# A minibinder interface with SsrA-binding protein

The target was bacterial SsrA-binding protein.

Target sequence: MPTLATNKRAHFDYELLDKFEAGLVLSGAETKSTKMGHISLKGSFVTIHDSELYLTNATISHYPYANFKIAYDPTRSRKLLVKKSEIKSLIGKLHVKGLTLVPLRVYTKRRLVKLEFAVARGKKAHDKRSDIAKKEDERTIQRTMKNQ

Starting binder sequence: DKETRERLLRIEQLFEQIEALIDKLFKKDPKERAEKKRQYSKFKKHAEDRYLKSPGKKLTEEDFQFLVNNMRQFVLAVLGPDAAREFDAFVNQ

In silico complex, binder last:
Amino acid sequence: MPTLATNKRAHFDYELLDKFEAGLVLSGAETKSTKMGHISLKGSFVTIHDSELYLTNATISHYPYANFKIAYDPTRSRKLLVKKSEIKSLIGKLHVKGLTLVPLRVYTKRRLVKLEFAVARGKKAHDKRSDIAKKEDERTIQRTMKNQ
Amino acid sequence: DKETRERLLRIEQLFEQIEALIDKLFKKDPKERAEKKRQYSKFKKHAEDRYLKSPGKKLTEEDFQFLVNNMRQFVLAVLGPDAAREFDAFVNQ
């Protein structure tokens, strides 16, 4: 499965929980550009509208058309094709405080363009606080056991 | 009606906070600040058109929470995790 784009910040900024795959609704021109690797996930995110998921702010560069009459928005929102049962679960998870949907990578599968995304939690502040608390607990336990 | 007006006022406060974060973070980089403001303006316009354009229509708590989530996603993805933490703190006031 050739990867066409990755969100390099995802693993740095987030604890990735569950991963999902969606189809990406593209025009013919966008599909061609994407398969050529002319897509960036930098600054992209997943939005919810009318109980549907969208990849928002991803950039697909297009080759020059005759640009006489058609304005092209390279960062337009693009619908994600997800099973309806998964959409309900994903929306429910977004009601859980601290969870988000993070685009991970774009790739091809059976000639179709796919997006892998994840349910994720902010990693940095929580992990630091948890690590400090764990170390203090361990020292306290050891001291208590030694004094007995 | 009153709940809708309170939610609309809160949404405007949250948008103002996002714009303030852009101004703060990119104070010394006018090109990048302008680009982030362009992305912000586009995001804000789409949100207004989708959720806020019909002034007689109620804004439900569910729609409000989806919109706040989408704002948070924008801040996180476009402005970074420190900005998102600051935005989250403001949301919880």

Every structure and binding outcome described here came from computation rather than experiment.

## Helix 3 and the surface around target His95

The first step was Arg50Asn/Asn69Ile, and this variant was predicted to perform far better than the starting design. On binder helix 3, Asn69 had only grazed target Leu94 and Leu99, whereas isoleucine settled against Ile48, Leu94 and His95. On helix 2, Asn50 kept arginine's contact with target His49 but gave up its salt bridge to Asp50. Covering a largely hydrophobic patch probably mattered most, although the edits were not separated. The variant became the reference, the best design so far and the basis for further edits.

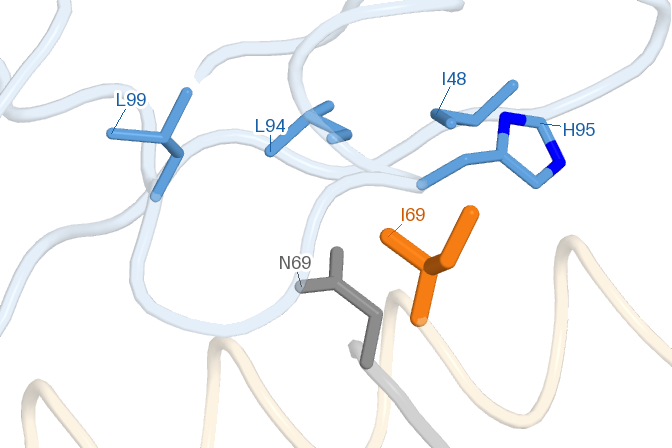
Asn69Ile with target Ile48, Leu94, His95 and Leu99, showing the old side chain in gray, the new one in orange and target residues in blue. The close-ups each come from a single predicted structure, whose polar contacts are dashed; the text goes by what most predictions agree on, which may be fewer bonds.

With Glu61Gln/Gln65Ile/Phe66Ile/Asp88Leu, predicted affinity increased. Ile65 rested against target His95, which glutamine had merely brushed, while Ile66 retained target Ile48 but lost Ile91. Positions 61 and 88 made no stable contact before or after. The binder shifted, and its Arg72 gained hydrogen bonds to the backbone of target Leu94 and Gly98. Either the nonpolar contact or the new seating may have helped, and all four edits were carried forward.

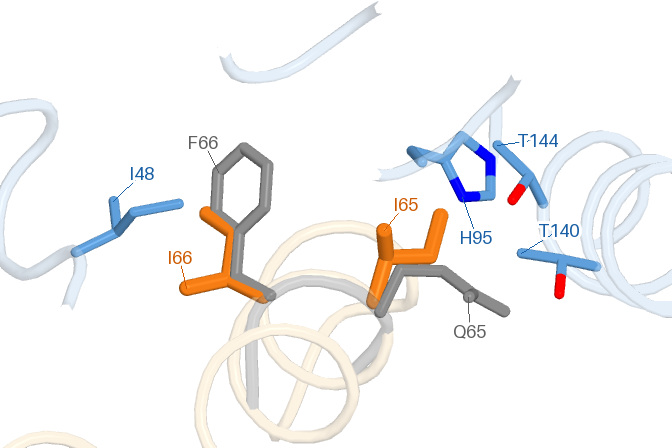
Phe66Ile and Gln65Ile near target Ile48 and His95, with the old binder superimposed on the new pose.

For Arg7Val/Asn50Phe/Phe64Ala/Leu76Val, the modelled consequence for complex formation was about neutral. Binder positions 7 and 64 remained out of contact. Phe50 reached target Asp50 as well as His49, while the shorter Val76 kept Tyr14 but lost Thr100. Small gains and losses may have cancelled, and the reference stayed unchanged.

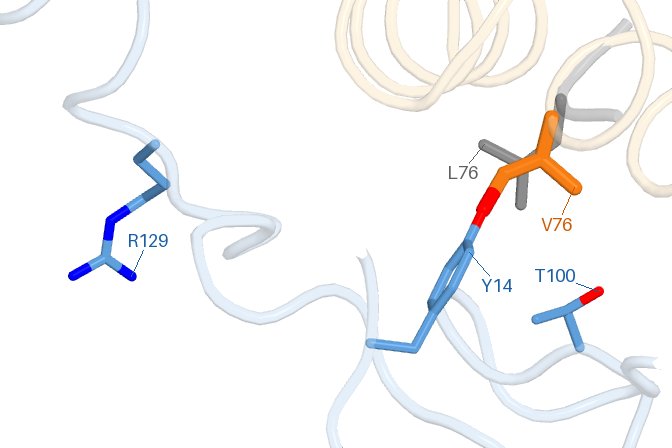
Leu76Val with target Tyr14, Thr100 and Arg129.

## The target strands bearing Phe45 and Thr100

Against the target, the Gln73Ala variant was predicted to outperform the reference. Gln73, on helix 3, had touched target Phe45 and Thr100 and hydrogen-bonded to the backbone of Val46 and Leu101. Alanine kept the packing without those bonds. The binder moved, bringing its Ile66 and Ile69 against target Ile91 and its Arg72 against Thr100, while Leu76 left Thr100. A small side chain apparently let the helix fit well enough to outweigh the lost hydrogen bonds. Ala73 joined the reference.

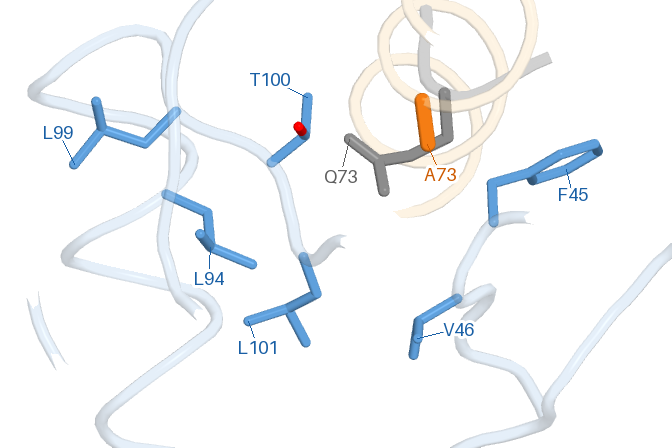
Gln73Ala with target Phe45, Val46, Thr100 and Leu101.

As a result of Phe43Tyr/Asn50Gln/Arg72Glu/Leu76Asp, computed affinity decreased. Tyr43 and Gln50 kept their predecessors' partners, target Phe45 and His49. Glu72, however, exchanged arginine's hydrogen bonds to the backbone of target Leu94, Gly98 and Leu99 for a salt bridge with Arg129. Asp76 replaced nonpolar contact with target Tyr14 by a hydrogen bond and paired with Arg9. The binder shifted and lost its packing with target Ile91, so the new salt bridges seemed poor compensation. The edits were dropped.

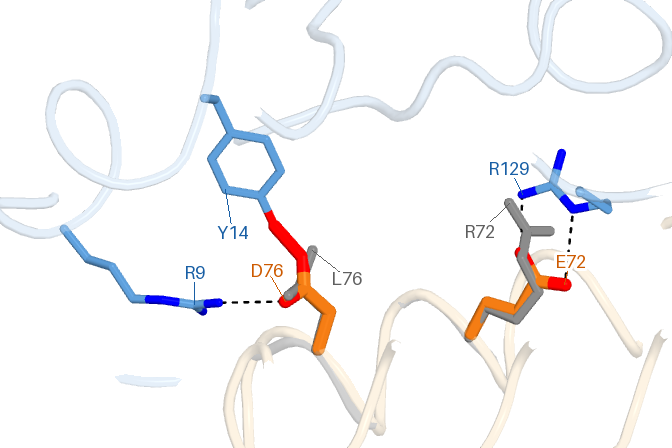
Arg72Glu and Leu76Asp with target Arg9, Tyr14 and Arg129, the old binder overlaid on the new pose.

Asp63Arg made no appreciable difference to predicted complex formation. Neither side chain at this helix 3 position engaged the target steadily, which probably explains why reversing the charge mattered so little. The reference kept Asp63.

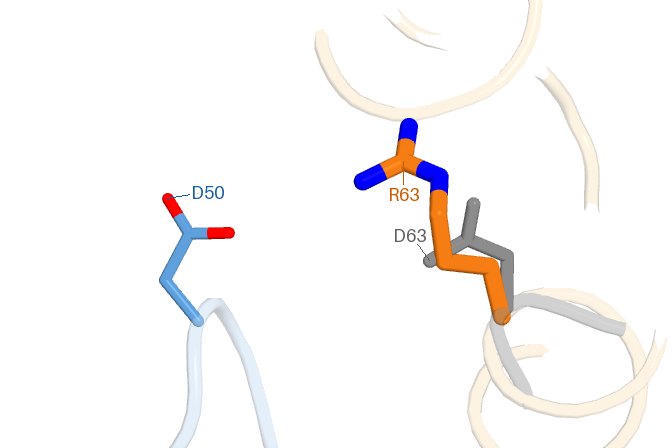
Asp63Arg with target Asp50.

The Ile65Thr/Ile66Ala/Phe74Val/Ala77Pro variant was predicted to perform far worse than the reference and was discarded. Thr65, Ala66 and Val74 still met target His95, Ile48 and Phe45, respectively, but offered less nonpolar surface, and position 66 lost Ile91. Residue 77 left target Phe45 and only skimmed Asp13 and Tyr14. In the shifted pose, binder Gln39 and Lys42 lost their hydrogen bonds to target Asn57 and Thr75. Proline, lacking a backbone amide hydrogen, may also have distorted helix 3.

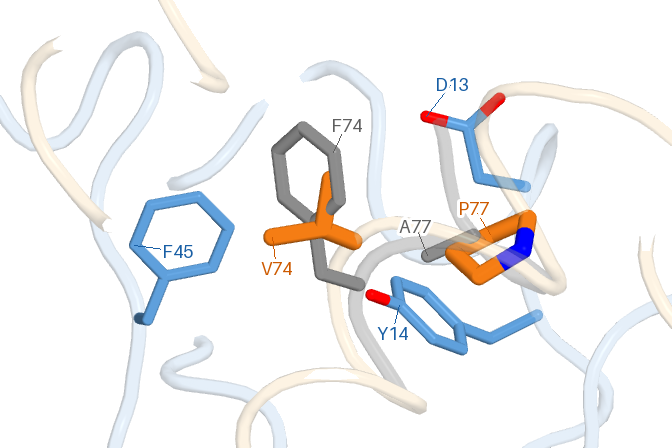
Ala77Pro and Phe74Val with target Asp13, Tyr14 and Phe45, the old binder overlaid on the new pose.

Following Asn70Trp/Phe74Leu/Val78Thr/Pro81Tyr, modelled affinity fell sharply. Trp70 lay against target Phe45 and Thr47 but lost asparagine's hydrogen bond to the Ile48 backbone. Leu74 stayed on target Phe45, Thr78 moved from it to Gly43, and Tyr81 traded Asp13 for Lys123. The binder was displaced, and its Phe43, Ile65 and Ile66 lost contacts with target Phe45, His95 and Ile48. Crowding by tryptophan was a plausible but untested cause, and the reference stood.

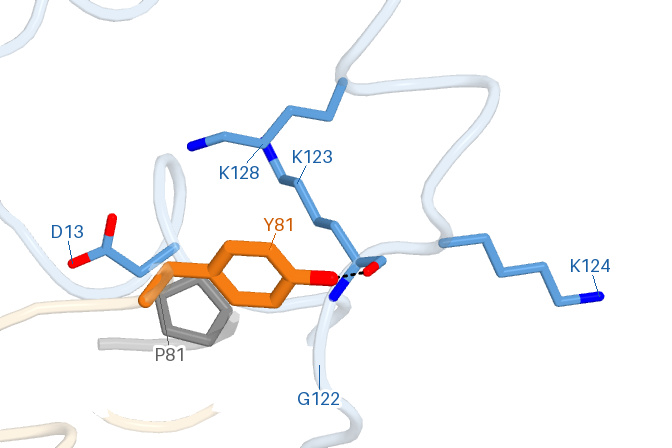
Pro81Tyr with target Asp13, Gly122, Lys123 and Lys124.

## The rim of the interface and helix 4

Gln39Asp/Leu76Arg brought a predicted loss in complex formation and was not kept. On helix 2, the shorter Asp39 scarcely reached target Asn57, to which glutamine had hydrogen-bonded. Arg76 still lay against target Tyr14, but binder Ile69 lost Ile91, and Arg72 and Ala73 lost Thr100. Both charged replacements of Leu76 had now appeared in poorer variants, suggesting a nonpolar preference, though neither was tested alone.

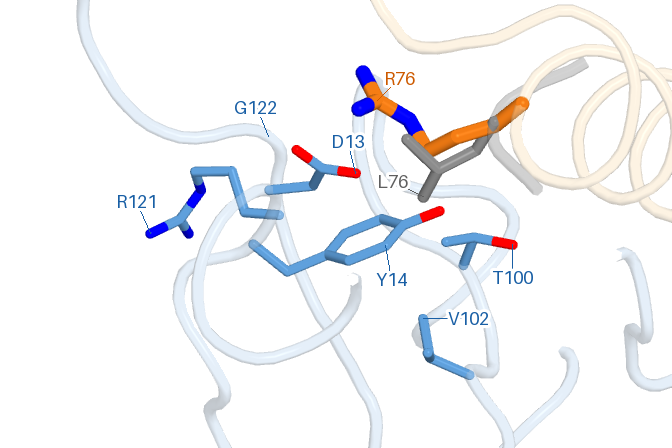
Leu76Arg with target Asp13, Tyr14, Thr100 and Arg121.

The Leu88Asn variant was predicted to perform on par with the reference, which was retained. Leu88, on helix 4, had by now come to rest against target Gly98, and asparagine made only glancing contact there. Binder Arg72 also lost its Gly98 hydrogen bond and Thr100 packing. These contacts seemed to contribute little.

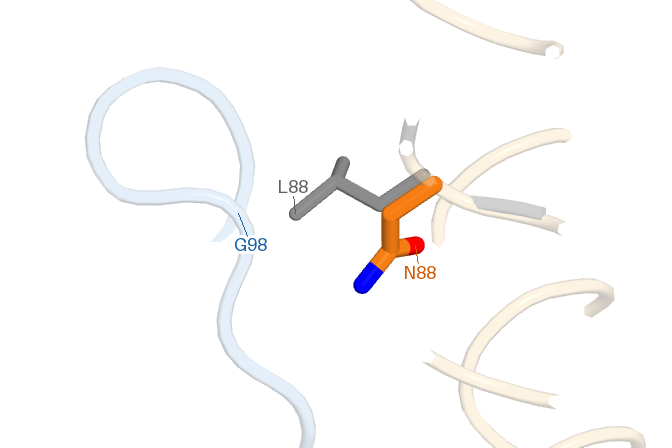
Leu88Asn with target Gly98.

After Pro81Asn, computed affinity held. Proline, on helix 4, had lain against target Asp13 and Gly122. Asparagine kept the Gly122 contact and hydrogen-bonded to target Arg9 and the Asp13 backbone. Such bonds at an edge probably just replaced bonds to water, and Pro81 stayed in the reference.

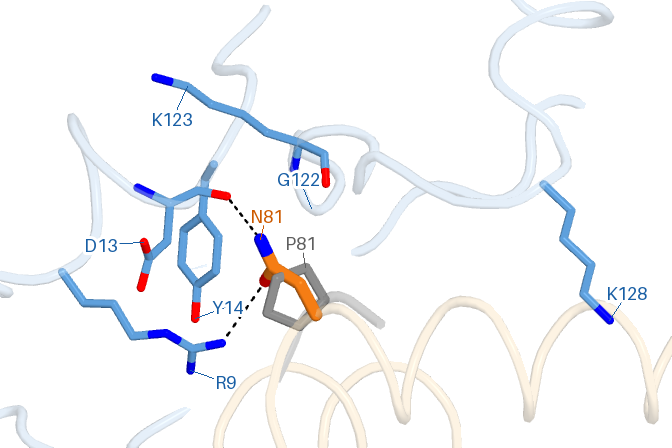
Pro81Asn with target Arg9, Asp13 and Gly122.

For Gln17Phe/Lys53Asn/Asp82Lys/Val91Ala, the calculations showed essentially no change in complex formation. These positions, on helices 1, 2 and 4, had no lasting target contact in either form, consistent with their tolerance. Binder Arg72 again lost its bond to target Gly98 without evident cost. None of the edits was adopted.

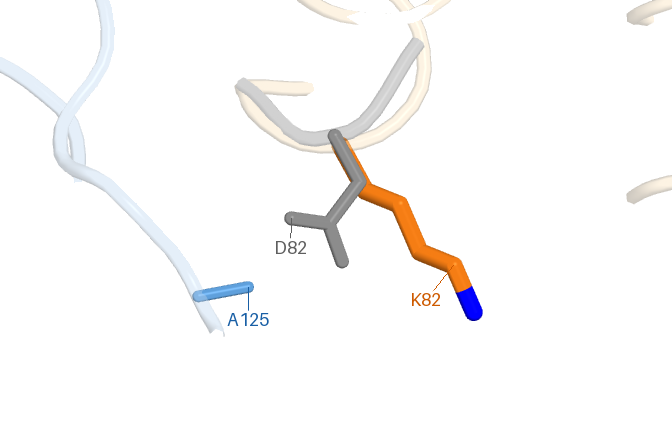
Asp82Lys with target Ala125.

## The target loops bearing Asp73 and Gly98

Against the target, the Lys42Leu/Leu88Phe variant was expected to perform worse than the reference. Lys42, on helix 2, had formed a salt bridge with target Asp73 and a hydrogen bond to Thr75. Leucine could form neither and lost contact. Phe88 only grazed target Gly98 and Thr100, and binder Ile66 lost Ile91. Because position 88 had tolerated asparagine, losing the lysine was the likelier cause, although phenylalanine's bulk could have contributed. Both edits were dropped.

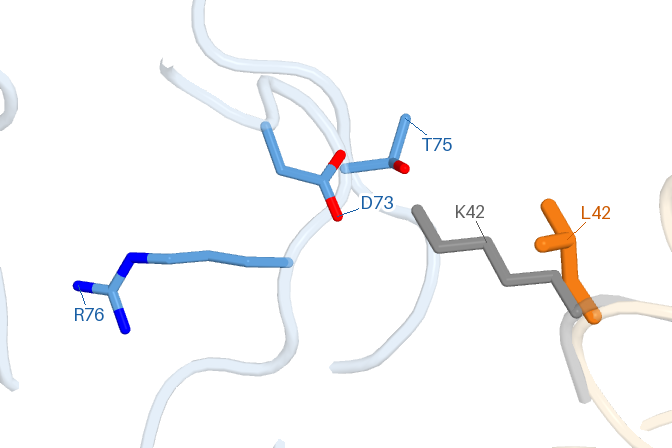
Lys42Leu with target Asp73, Thr75 and Arg76.

## The surfaces around target Asp13 and Leu94

With Ala77Gly/Pro81Lys, predicted affinity stayed about level. Glycine reduced alanine's packing with target Phe45 to a light touch, while Lys81 gained a salt bridge to target Asp13 and lost Gly122. The changes may have offset each other, or each may have been minor. The reference was unchanged.

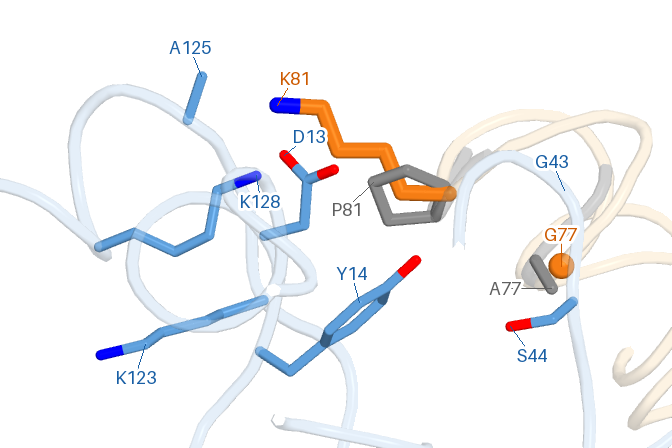
Pro81Lys and Ala77Gly with target Asp13, Tyr14, Gly43 and Ser44.

For Ile69Phe/Pro81Leu, the modelled effect on complex formation was a loss. Phe69 kept target Leu94 but exchanged Ile91 and His95 for Ile48, Thr100 and Leu101, while Leu81 touched only Asp13. Binder Ile66 lost target Ile91, and Arg72 and Ala73 lost Thr100. Since position 81 had accepted asparagine and lysine, the ring at 69 was the more probable cause, perhaps being too large for the site. The variant was set aside.

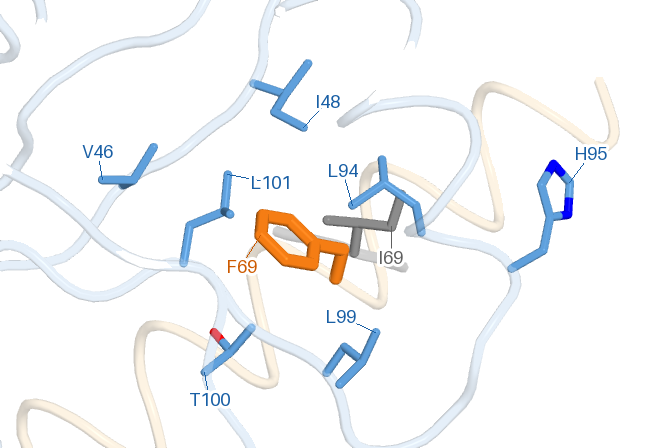
Ile69Phe with target Ile48, Leu94, His95, Thr100 and Leu101.

## The complex and the target's preferences

The best design overall emerged from the fourth step and carried Arg50Asn/Glu61Gln/Gln65Ile/Phe66Ile/Asn69Ile/Gln73Ala/Asp88Leu. It was predicted to bind far better than the starting design, with a confidently modelled interface.

Final binder sequence: DKETRERLLRIEQLFEQIEALIDKLFKKDPKERAEKKRQYSKFKKHAEDNYLKSPGKKLTQEDFIILVINMRAFVLAVLGPDAAREFLAFVNQ

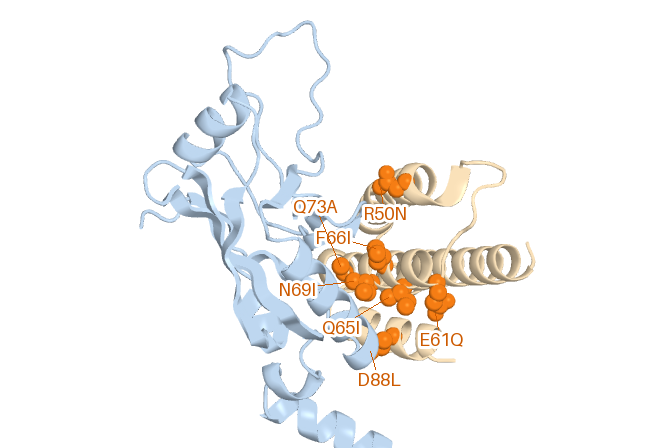
The whole final complex, with the target in pale blue, the binder in pale orange and side chains that differ from the start as orange spheres.

The predictions favored an interface carried by binder helix 3. It presented isoleucines at 65, 66 and 69 to target Ile48, Ile91, Leu94 and His95, and a small alanine at 73 to Phe45 and Thr100. Binder Phe43, Phe74, Ala77 and Val78 surrounded target Phe45, and a nonpolar residue at 76 met Tyr14. Only the preference at 73 rested on an isolated edit; the others were inferred from grouped changes.

The favored polar contacts were binder Arg72 with the target backbone around Leu94 and Leu99, Asn70 with the Ile48 backbone, Lys42 with Asp73 and Thr75, and Gln39 with Asn57. Binder positions 63, 81 and 88 tolerated individual changes, and added polar bonds at 81 brought no predicted benefit. The calculations disfavored variants with large aromatics at 69 or 70, charge at 76, an acid at 39 or 72, leucine at 42, or proline at 77 together with smaller nonpolar surfaces along helix 3.